# Fitting a nanobody to a helical surface of an archaeal protein

A site that mixes acidic side chains with exposed nonpolar ones poses a chemical problem: covering the nonpolar surface is favorable, but stripping water from a neighboring carboxylate is costly. The target here, the archaeal UPF0147 protein EYH02_05205, presented such a site, built mostly from helices.

Target sequence: MVSGTEHEEERSTKPSTRIPLQPKQAAALYYDNEAKIRQALILLMRIVNDSSIPRNIRRAATQAVRALSDRSLSPAVRAANAIGVLDEVSQDPNMPVHARTLLWSAITILETVKD

Starting nanobody (VHH): QVQLVETGGGLVQPGGSLRLSCTASGFTLSDARSRWVRQAPGKGLEWLSGITAKAGVSTYADSVKGRFTISRDNAKNTLYLQMNSLQPDDTAVYFCAAVVFLGGDPITPGGFRQYWGQGTQVTVSS

In silico complex, binder last:
């Protein structure tokens, strides 16, 4: 009992080669991905709700929020679609620094979402 | 120094297939977000497909979903677009593009920069 603490042994179920993730591992991955998407949504909504940010940038953030909210798609596909929309404005030289910071942080999180 | 070069375009009959290649130099393609875009005669740019950098997740426009497949060979630093079931309205110049992060810290000003290839012509006609 001691060498395998509950968190250690429970979480160390090893996937075999080619075998799909076990149900517990699949649920944990899904939960982690949804947490990442919620974090990105918080950052993007700060852009959407800030009228000092140019309209084209707020529109891109709104479109990214919609892409992340499409529950008919996997978390990884939702994240990839949102990143694509955000990349349309990522090079805008008129983007305020605080908006650029929020956008980069959201993209950084979303780039880690995978199936 | 950064360069993207498309190859593989050409003339093909309706229903045919082509594979486009985009070889990157001056940066590691798997560190960039990459995409294929086309421009039909007299039309604007149409995004077709993209692949994320780290996770490597592929996405597609509805107009090409099921017919086109984006892929990346990191050993060759090359992006591909496999195009099947081509029709005359797929006739266009096809571009690859990559969004490269130039700064060391995503919060520090430096930003992303998008690089484009010169394009390759695809013509679908009998």
């Amino acid at each position: 009992m001691v060498s395998g603490t509950e968190h250690e042994e429970e979480r160390s179920t090893k996937p075999s080669t080619r075998i799909p993730l076990q149900p517990k591992q699949a649920a944990a991955l899904y939960y982690d991905n949804e947490a990442k998407i919620r974090q990105a949504l918080i950052l993007l909504m700060r852009i959407v709700n800030d009228s000092s940010i140019p309209r084209n940038i707020r529109r891109a953030a709104t479109q990214a929020v919609r892409a992340l909210s499409d529950r008919s798609l996997s978390p990884a596909v939702r994240a990839a679609n949102a990143i694509g929309v955000l990349d349309e404005v990522s090079q805008d030289p008129n983007m305020p620094v605080h908006a650029r910071t929020l956008l980069w942080s959201a993209i950084t999180i979303l780039e880690t979402v995978k199936d | 120094q950064v360069q993207l070069v498309e190859t593989g375009g050409g003339l093909v009959q309706p229903g045919g297939s082509l594979r486009l290649s985009c070889t990157a130099s001056g940066f590691t393609l798997s560190d960039a977000r990459s995409r294929w875009v086309r421009q039909a005669p007299g039309k604007g740019l149409e995004w077709l497909s993209g692949i994320t950098a780290k996770a490597g997740v592929s996405t597609y426009a509805d107009s090409v979903k099921g017919r086109f497949t984006i892929s990346r060979d990191n050993a060759k630093n090359t992006l591909y677009l496999q195009m099947n079931s081509l029709q005359p309205d797929d006739t266009a110049v096809y571009f690859c593009a990559a969004v490269v992060f130039l700064g060391g810290d995503p919060i520090t000003p430096g930003g992303f920069r998008q690089y484009w290839g010169q394009g390759t012509q695809v013509t679908v006609s009998s």

Structures and outcomes alike were computed, so a prediction rather than an assay decided each comparison. Numbering is sequential along each chain and follows no antibody scheme.

In the starting model, binder R33 and R35 in CDR1 lay by the target's acidic pair, D87 and E111. CDR2 covered target A76 and A80, while CDR3 reached target T101 and W104. Each trial mutated the best design so far, called the reference, and was compared with it.

## 1. R33I and Q114L

Carrying R33I and Q114L, the binder was predicted to bind far worse than the reference. Binder R33 had rested against target I83, D87 and E111, forming salt bridges with both acids, whereas Q114 in CDR3 only grazed target Q91. The variant could not be placed reliably on the target. Isoleucine cannot pair with a carboxylate, a plausible cause, although the two mutations were not separated.

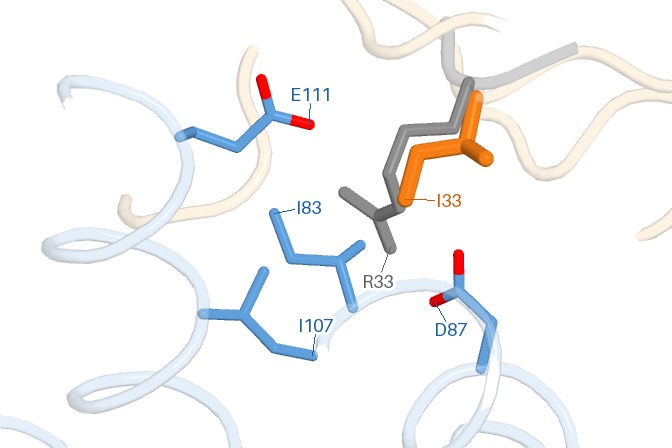
R33I laid onto the earlier pose, with the old side chain gray, the new one orange, and target I83, D87, I107 and E111 blue. In every panel, a dashed line is a polar contact in that particular model; the discussion ignores those that don't recur across predictions.

## 2. R35Q and G111Y

For the R35Q and G111Y variant, the computed verdict was an impaired binder. Binder R35 had formed a salt bridge with target D87, while G111 in CDR3 had no consistent partner. No dependable model of the complex emerged. Either the lost charge or a bulky ring replacing a flexible glycine could have been responsible.

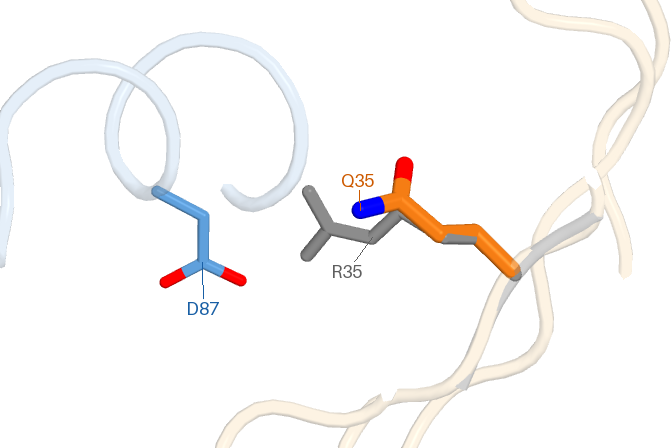
R35Q laid onto the earlier pose, beside target D87.

## 3. R33Q

R33Q alone made the binder bind the target worse in the prediction. Its position on the target became uncertain. Glutamine can donate hydrogen bonds, but it is neutral and shorter than arginine, which suggested that polarity alone could not replace the bridges to target D87 and E111.

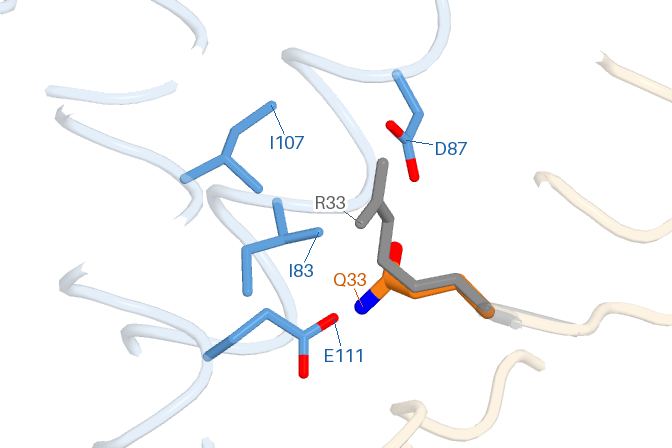
R33Q laid onto the earlier pose, among target I83, D87, I107 and E111.

## 4. S58T and I107V

Once S58T and I107V were in the sequence, predicted affinity was higher. Binder position 58 in CDR2 had no steady contact with the target before or after. In CDR3, binder I107 had leaned on target T101, and the smaller valine met target V97 instead. That nonpolar pairing may have fitted better, or the branched threonine may have steadied the binder's backbone; neither was tested alone. Both mutations were carried forward in the new reference.

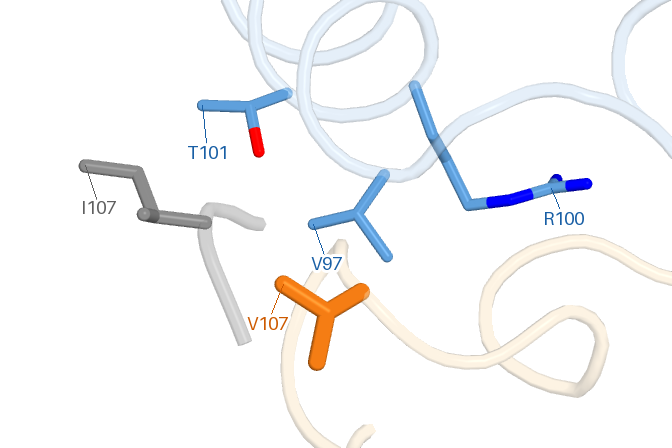
I107V with the old binder laid onto the new pose, near target V97, R100 and T101.

## 5. D105L

Benchmarked against the reference, the D105L variant ranked far lower for predicted binding. Binder D105 in CDR3 had made no lasting contact with the target, and the variant had no trustworthy pose, so contacts did not explain the loss. Aspartate may have supported the loop's shape or suited a position facing water.

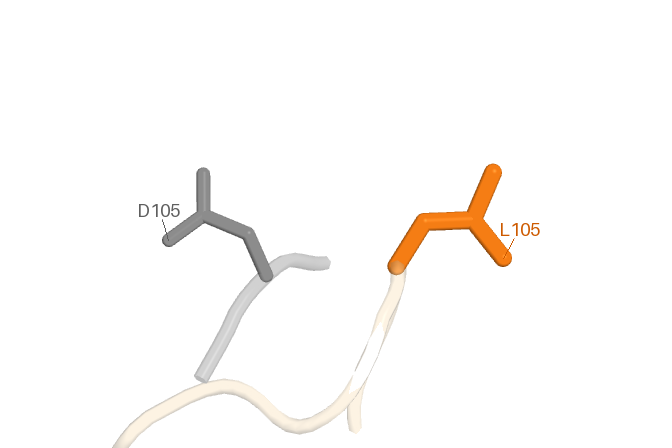
D105L, with no target residue close enough to be drawn.

## 6. K54L

Carrying K54L, the binder was expected to bind worse than the reference. This CDR2 position kept its backbone hydrogen bond to target E111, and leucine added packing against that residue. The salt bridge from binder R35 to target D87 was also regained. These gains did not account for the outcome, but exchanging a positive charge for a hydrocarbon beside a carboxylate may have outweighed them.

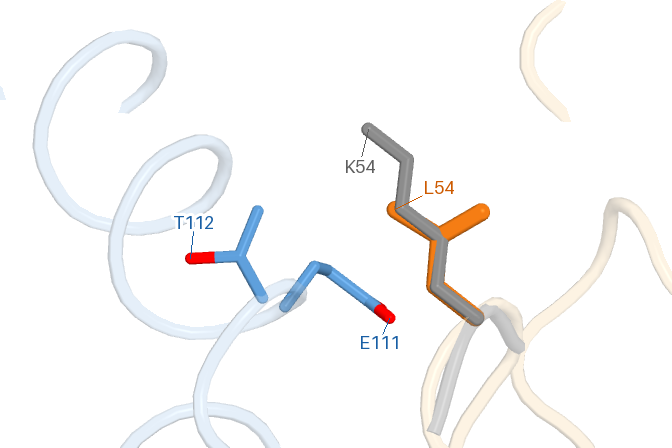
K54L beside target E111 and T112.

## 7. R33A and T59R

The predicted verdict on R33A with T59R was a severely impaired binder. Alanine removed the side chain that bridged target D87 and E111, while a long, charged arginine replaced the CDR2 threonine lying against target A80. Either could have disrupted the interface, and no reliable complex was available to distinguish them.

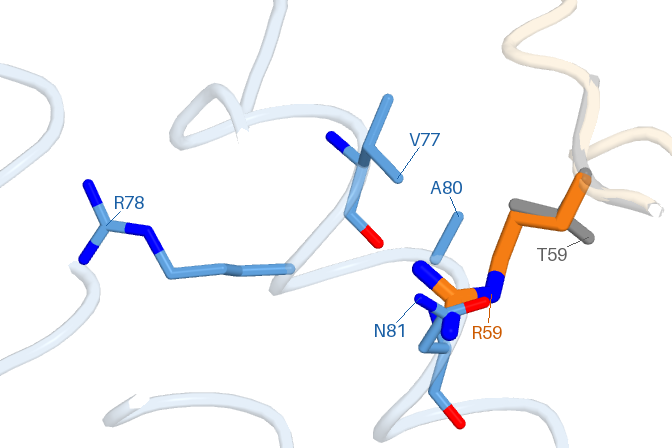
T59R laid onto the earlier pose, near target V77, R78, A80 and N81.

## 8. T52L

T52L made the modelled binding far worse. Binder T52 in CDR2 had sat against target A80, and with leucine the binder found no well-defined placement. An alanine on a helix lets a partner approach closely, so there was probably too little room for leucine, although losing the threonine hydroxyl may also have mattered.

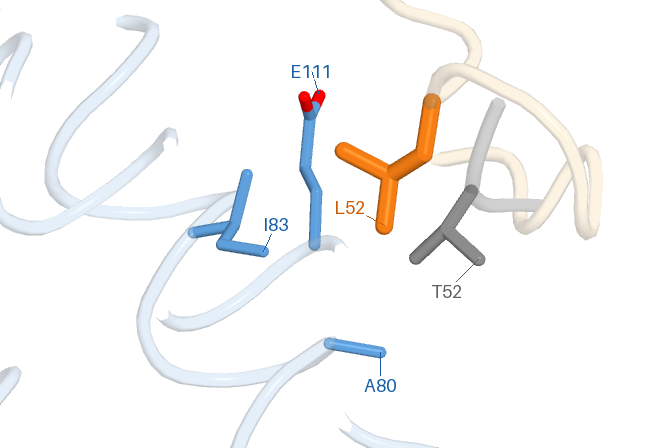
T52L with target A80, I83 and E111.

## 9. R33H and K54D

With R33H and K54D in the sequence, computed affinity was much lower. Histidine is short and mostly neutral, a poor substitute for the arginine that spanned target D87 and E111. Aspartate put a negative charge where the binder's backbone had bonded to target E111. Both plausibly worked against the acidic patch, though the pose was uncertain and their shares unknown.

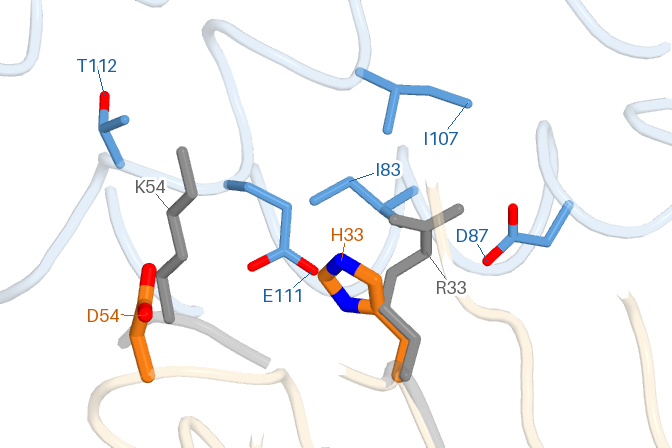
R33H and K54D laid onto the earlier pose, with target I83, D87, I107, E111 and T112.

## 10. P109G

Set against the reference, the P109G variant ranked far higher for predicted binding. Binder P109 in CDR3 had only brushed target P93 and R100, and glycine touched target R100 and W104 just as lightly. The larger changes lay elsewhere: binder P106 gained a backbone hydrogen bond to target R100, and binder F112 gained packing against target I107. Binder R33 stopped packing against target D87 but kept the salt bridge.

Proline restricts the backbone, whereas glycine permits many conformations, so the mutation probably let neighboring residues settle onto the helix. P109G was carried forward in the new reference.

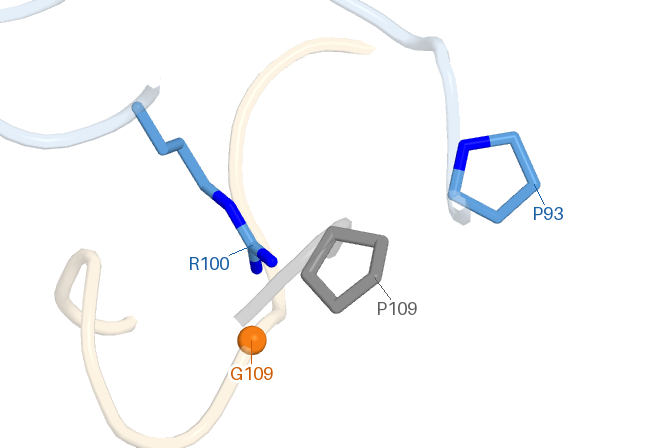
P109G near target P93 and R100.

## 11. P106I

Carrying P106I, the binder was predicted to bind far worse than the reference. Binder P106 had nestled against target R100, T101 and W104, besides making its backbone hydrogen bond. Isoleucine is also nonpolar, yet gave no credible complex. Here the proline's compact ring and constrained backbone seemed to matter more than hydrophobicity.

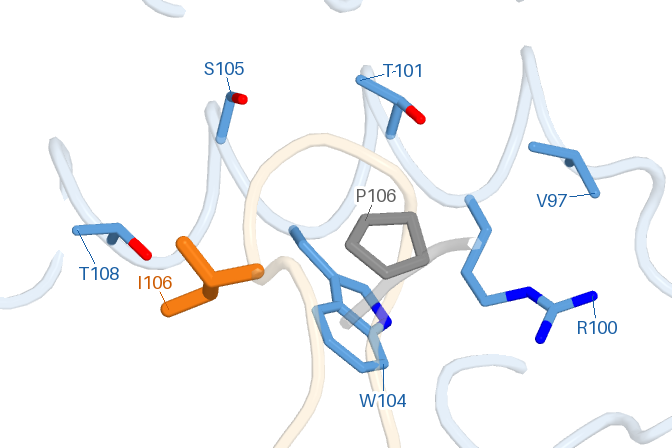
P106I laid onto the earlier pose, with target residues including R100, T101 and W104.

## 12. A55D and G110A

For A55D with G110A, the computed verdict was a greatly impaired binder. Binder A55 had lain against target K114, and binder G110 had skimmed target W104; the new contacts could not be established. Aspartate might have paired with the lysine, but it also brought negative charge near target E111. Alternatively, alanine may have hindered a CDR3 turn that needed glycine.

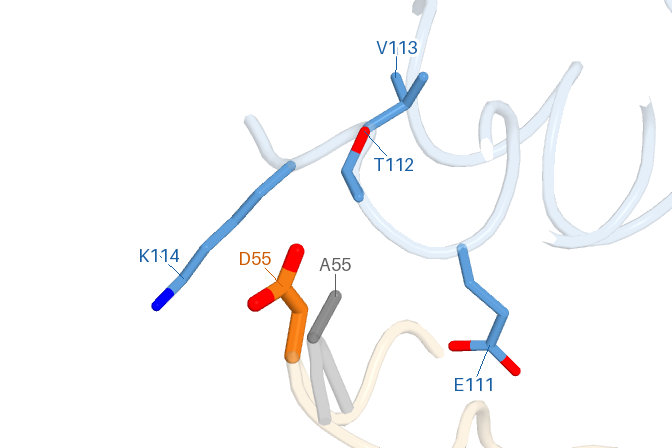
A55D laid onto the earlier pose, beside target E111, T112, V113 and K114.

## 13. G104W and G110L

Together, G104W and G110L made predicted binding far worse. Both CDR3 glycines had made only glancing contact with target W104. Large nonpolar side chains could in principle have covered that ring, but no settled binding mode appeared. Crowding or lost backbone freedom at either position was a reasonable explanation.

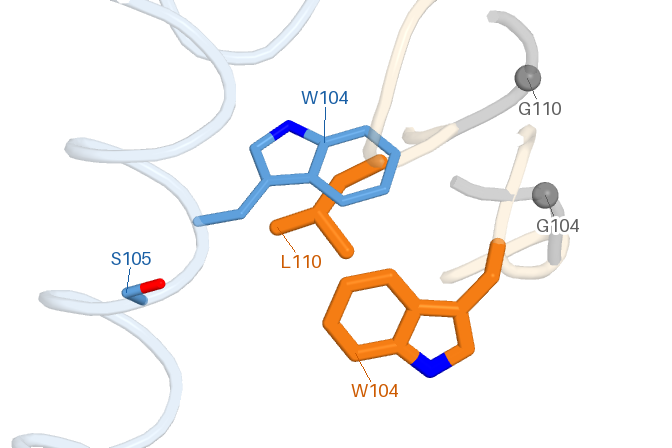
Binder G104W and G110L laid onto the earlier pose, near target W104 and S105.

## 14. R33K and V99H

Once R33K and V99H were introduced, expected affinity was much lower. Lysine kept the charge at binder position 33 but lacked arginine's broad guanidinium group, which suits bridging target D87 and E111. Histidine put a larger, polar ring where binder V99 had pressed against target D87. The variant's placement was unreliable, and the paired mutations left open whether lysine alone would have served.

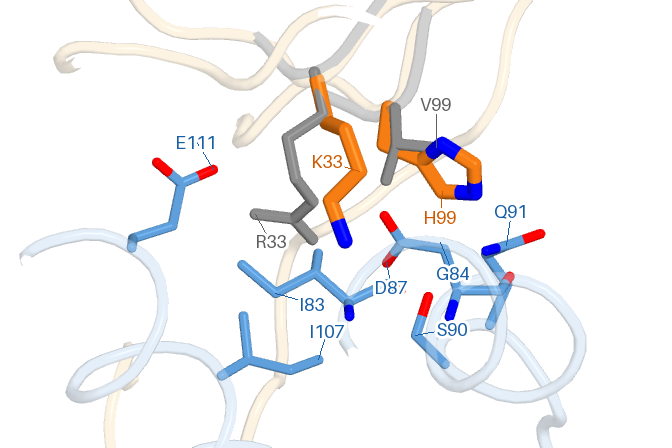
R33K and V99H laid onto the earlier pose, with target residues including I83, D87 and E111.

## 15. F101W and P106L

Compared with the reference, the F101W and P106L variant ranked far lower for modelled binding. Binder F101 and P106 had both contacted target W104, with the proline also meeting target R100 and T101. No convincing pose remained. Given the result for P106I, losing proline may have been enough, so the effect of the larger aromatic ring stayed unknown.

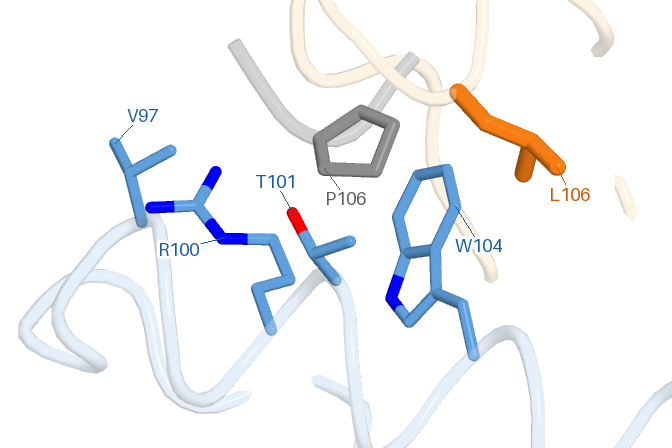
P106L laid onto the earlier pose, among target V97, R100, T101 and W104.

## 16. F112I and R113K

Carrying F112I and R113K, the binder was computed to bind far worse than the reference. Binder F112 had spanned target S90, W104 and I107, but isoleucine reached only the tryptophan. Binder position 113 grazed target Q91 with either side chain. Farther along the loop, binder P106 lost its hydrogen bond to target R100 and its packing against target R100 and T101. This suggested that the phenyl ring helped seat CDR3, although a contribution from R113K could not be excluded.

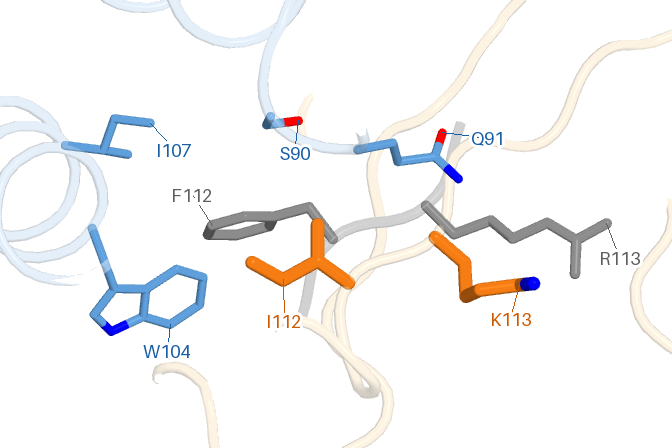
F112I and R113K with target S90, Q91, W104 and I107.

## The best design and what the target asked of a binder

The best design carried S58T, I107V and P109G. It ranked far above the start for predicted binding, and its interface was modelled with moderate confidence.

Final sequence: QVQLVETGGGLVQPGGSLRLSCTASGFTLSDARSRWVRQAPGKGLEWLSGITAKAGVTTYADSVKGRFTISRDNAKNTLYLQMNSLQPDDTAVYFCAAVVFLGGDPVTGGGFRQYWGQGTQVTVSS

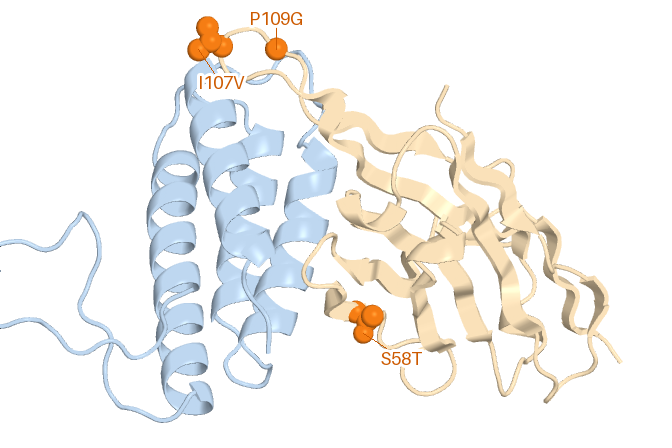
The whole final complex, with the target pale blue, the binder pale orange, and side chains that differ from the start as orange spheres.

At the acidic patch, the predictions favored arginine at binder position 33, bridging target D87 and E111. Binder R35 and V99 also met target D87, though neither was mutated alone. In CDR2, they favored lysine over leucine at 54 and a compact threonine at 52, which covered target A80 along with binder V57 and T59.

Around target W104, the favored binder presented the rings of F101, P106 and F112, with the clearest evidence for proline at 106. The same loop did better with glycine than proline at 109, and with aspartate than leucine at 105, despite little direct contact at either position.

The predictions argued against removing positive charge near the acids or enlarging position 52. Less certainly, since the evidence came from paired mutations, they also disfavored adding acids to CDR2, replacing the CDR3 glycines and giving up the aromatic ring at binder position 112.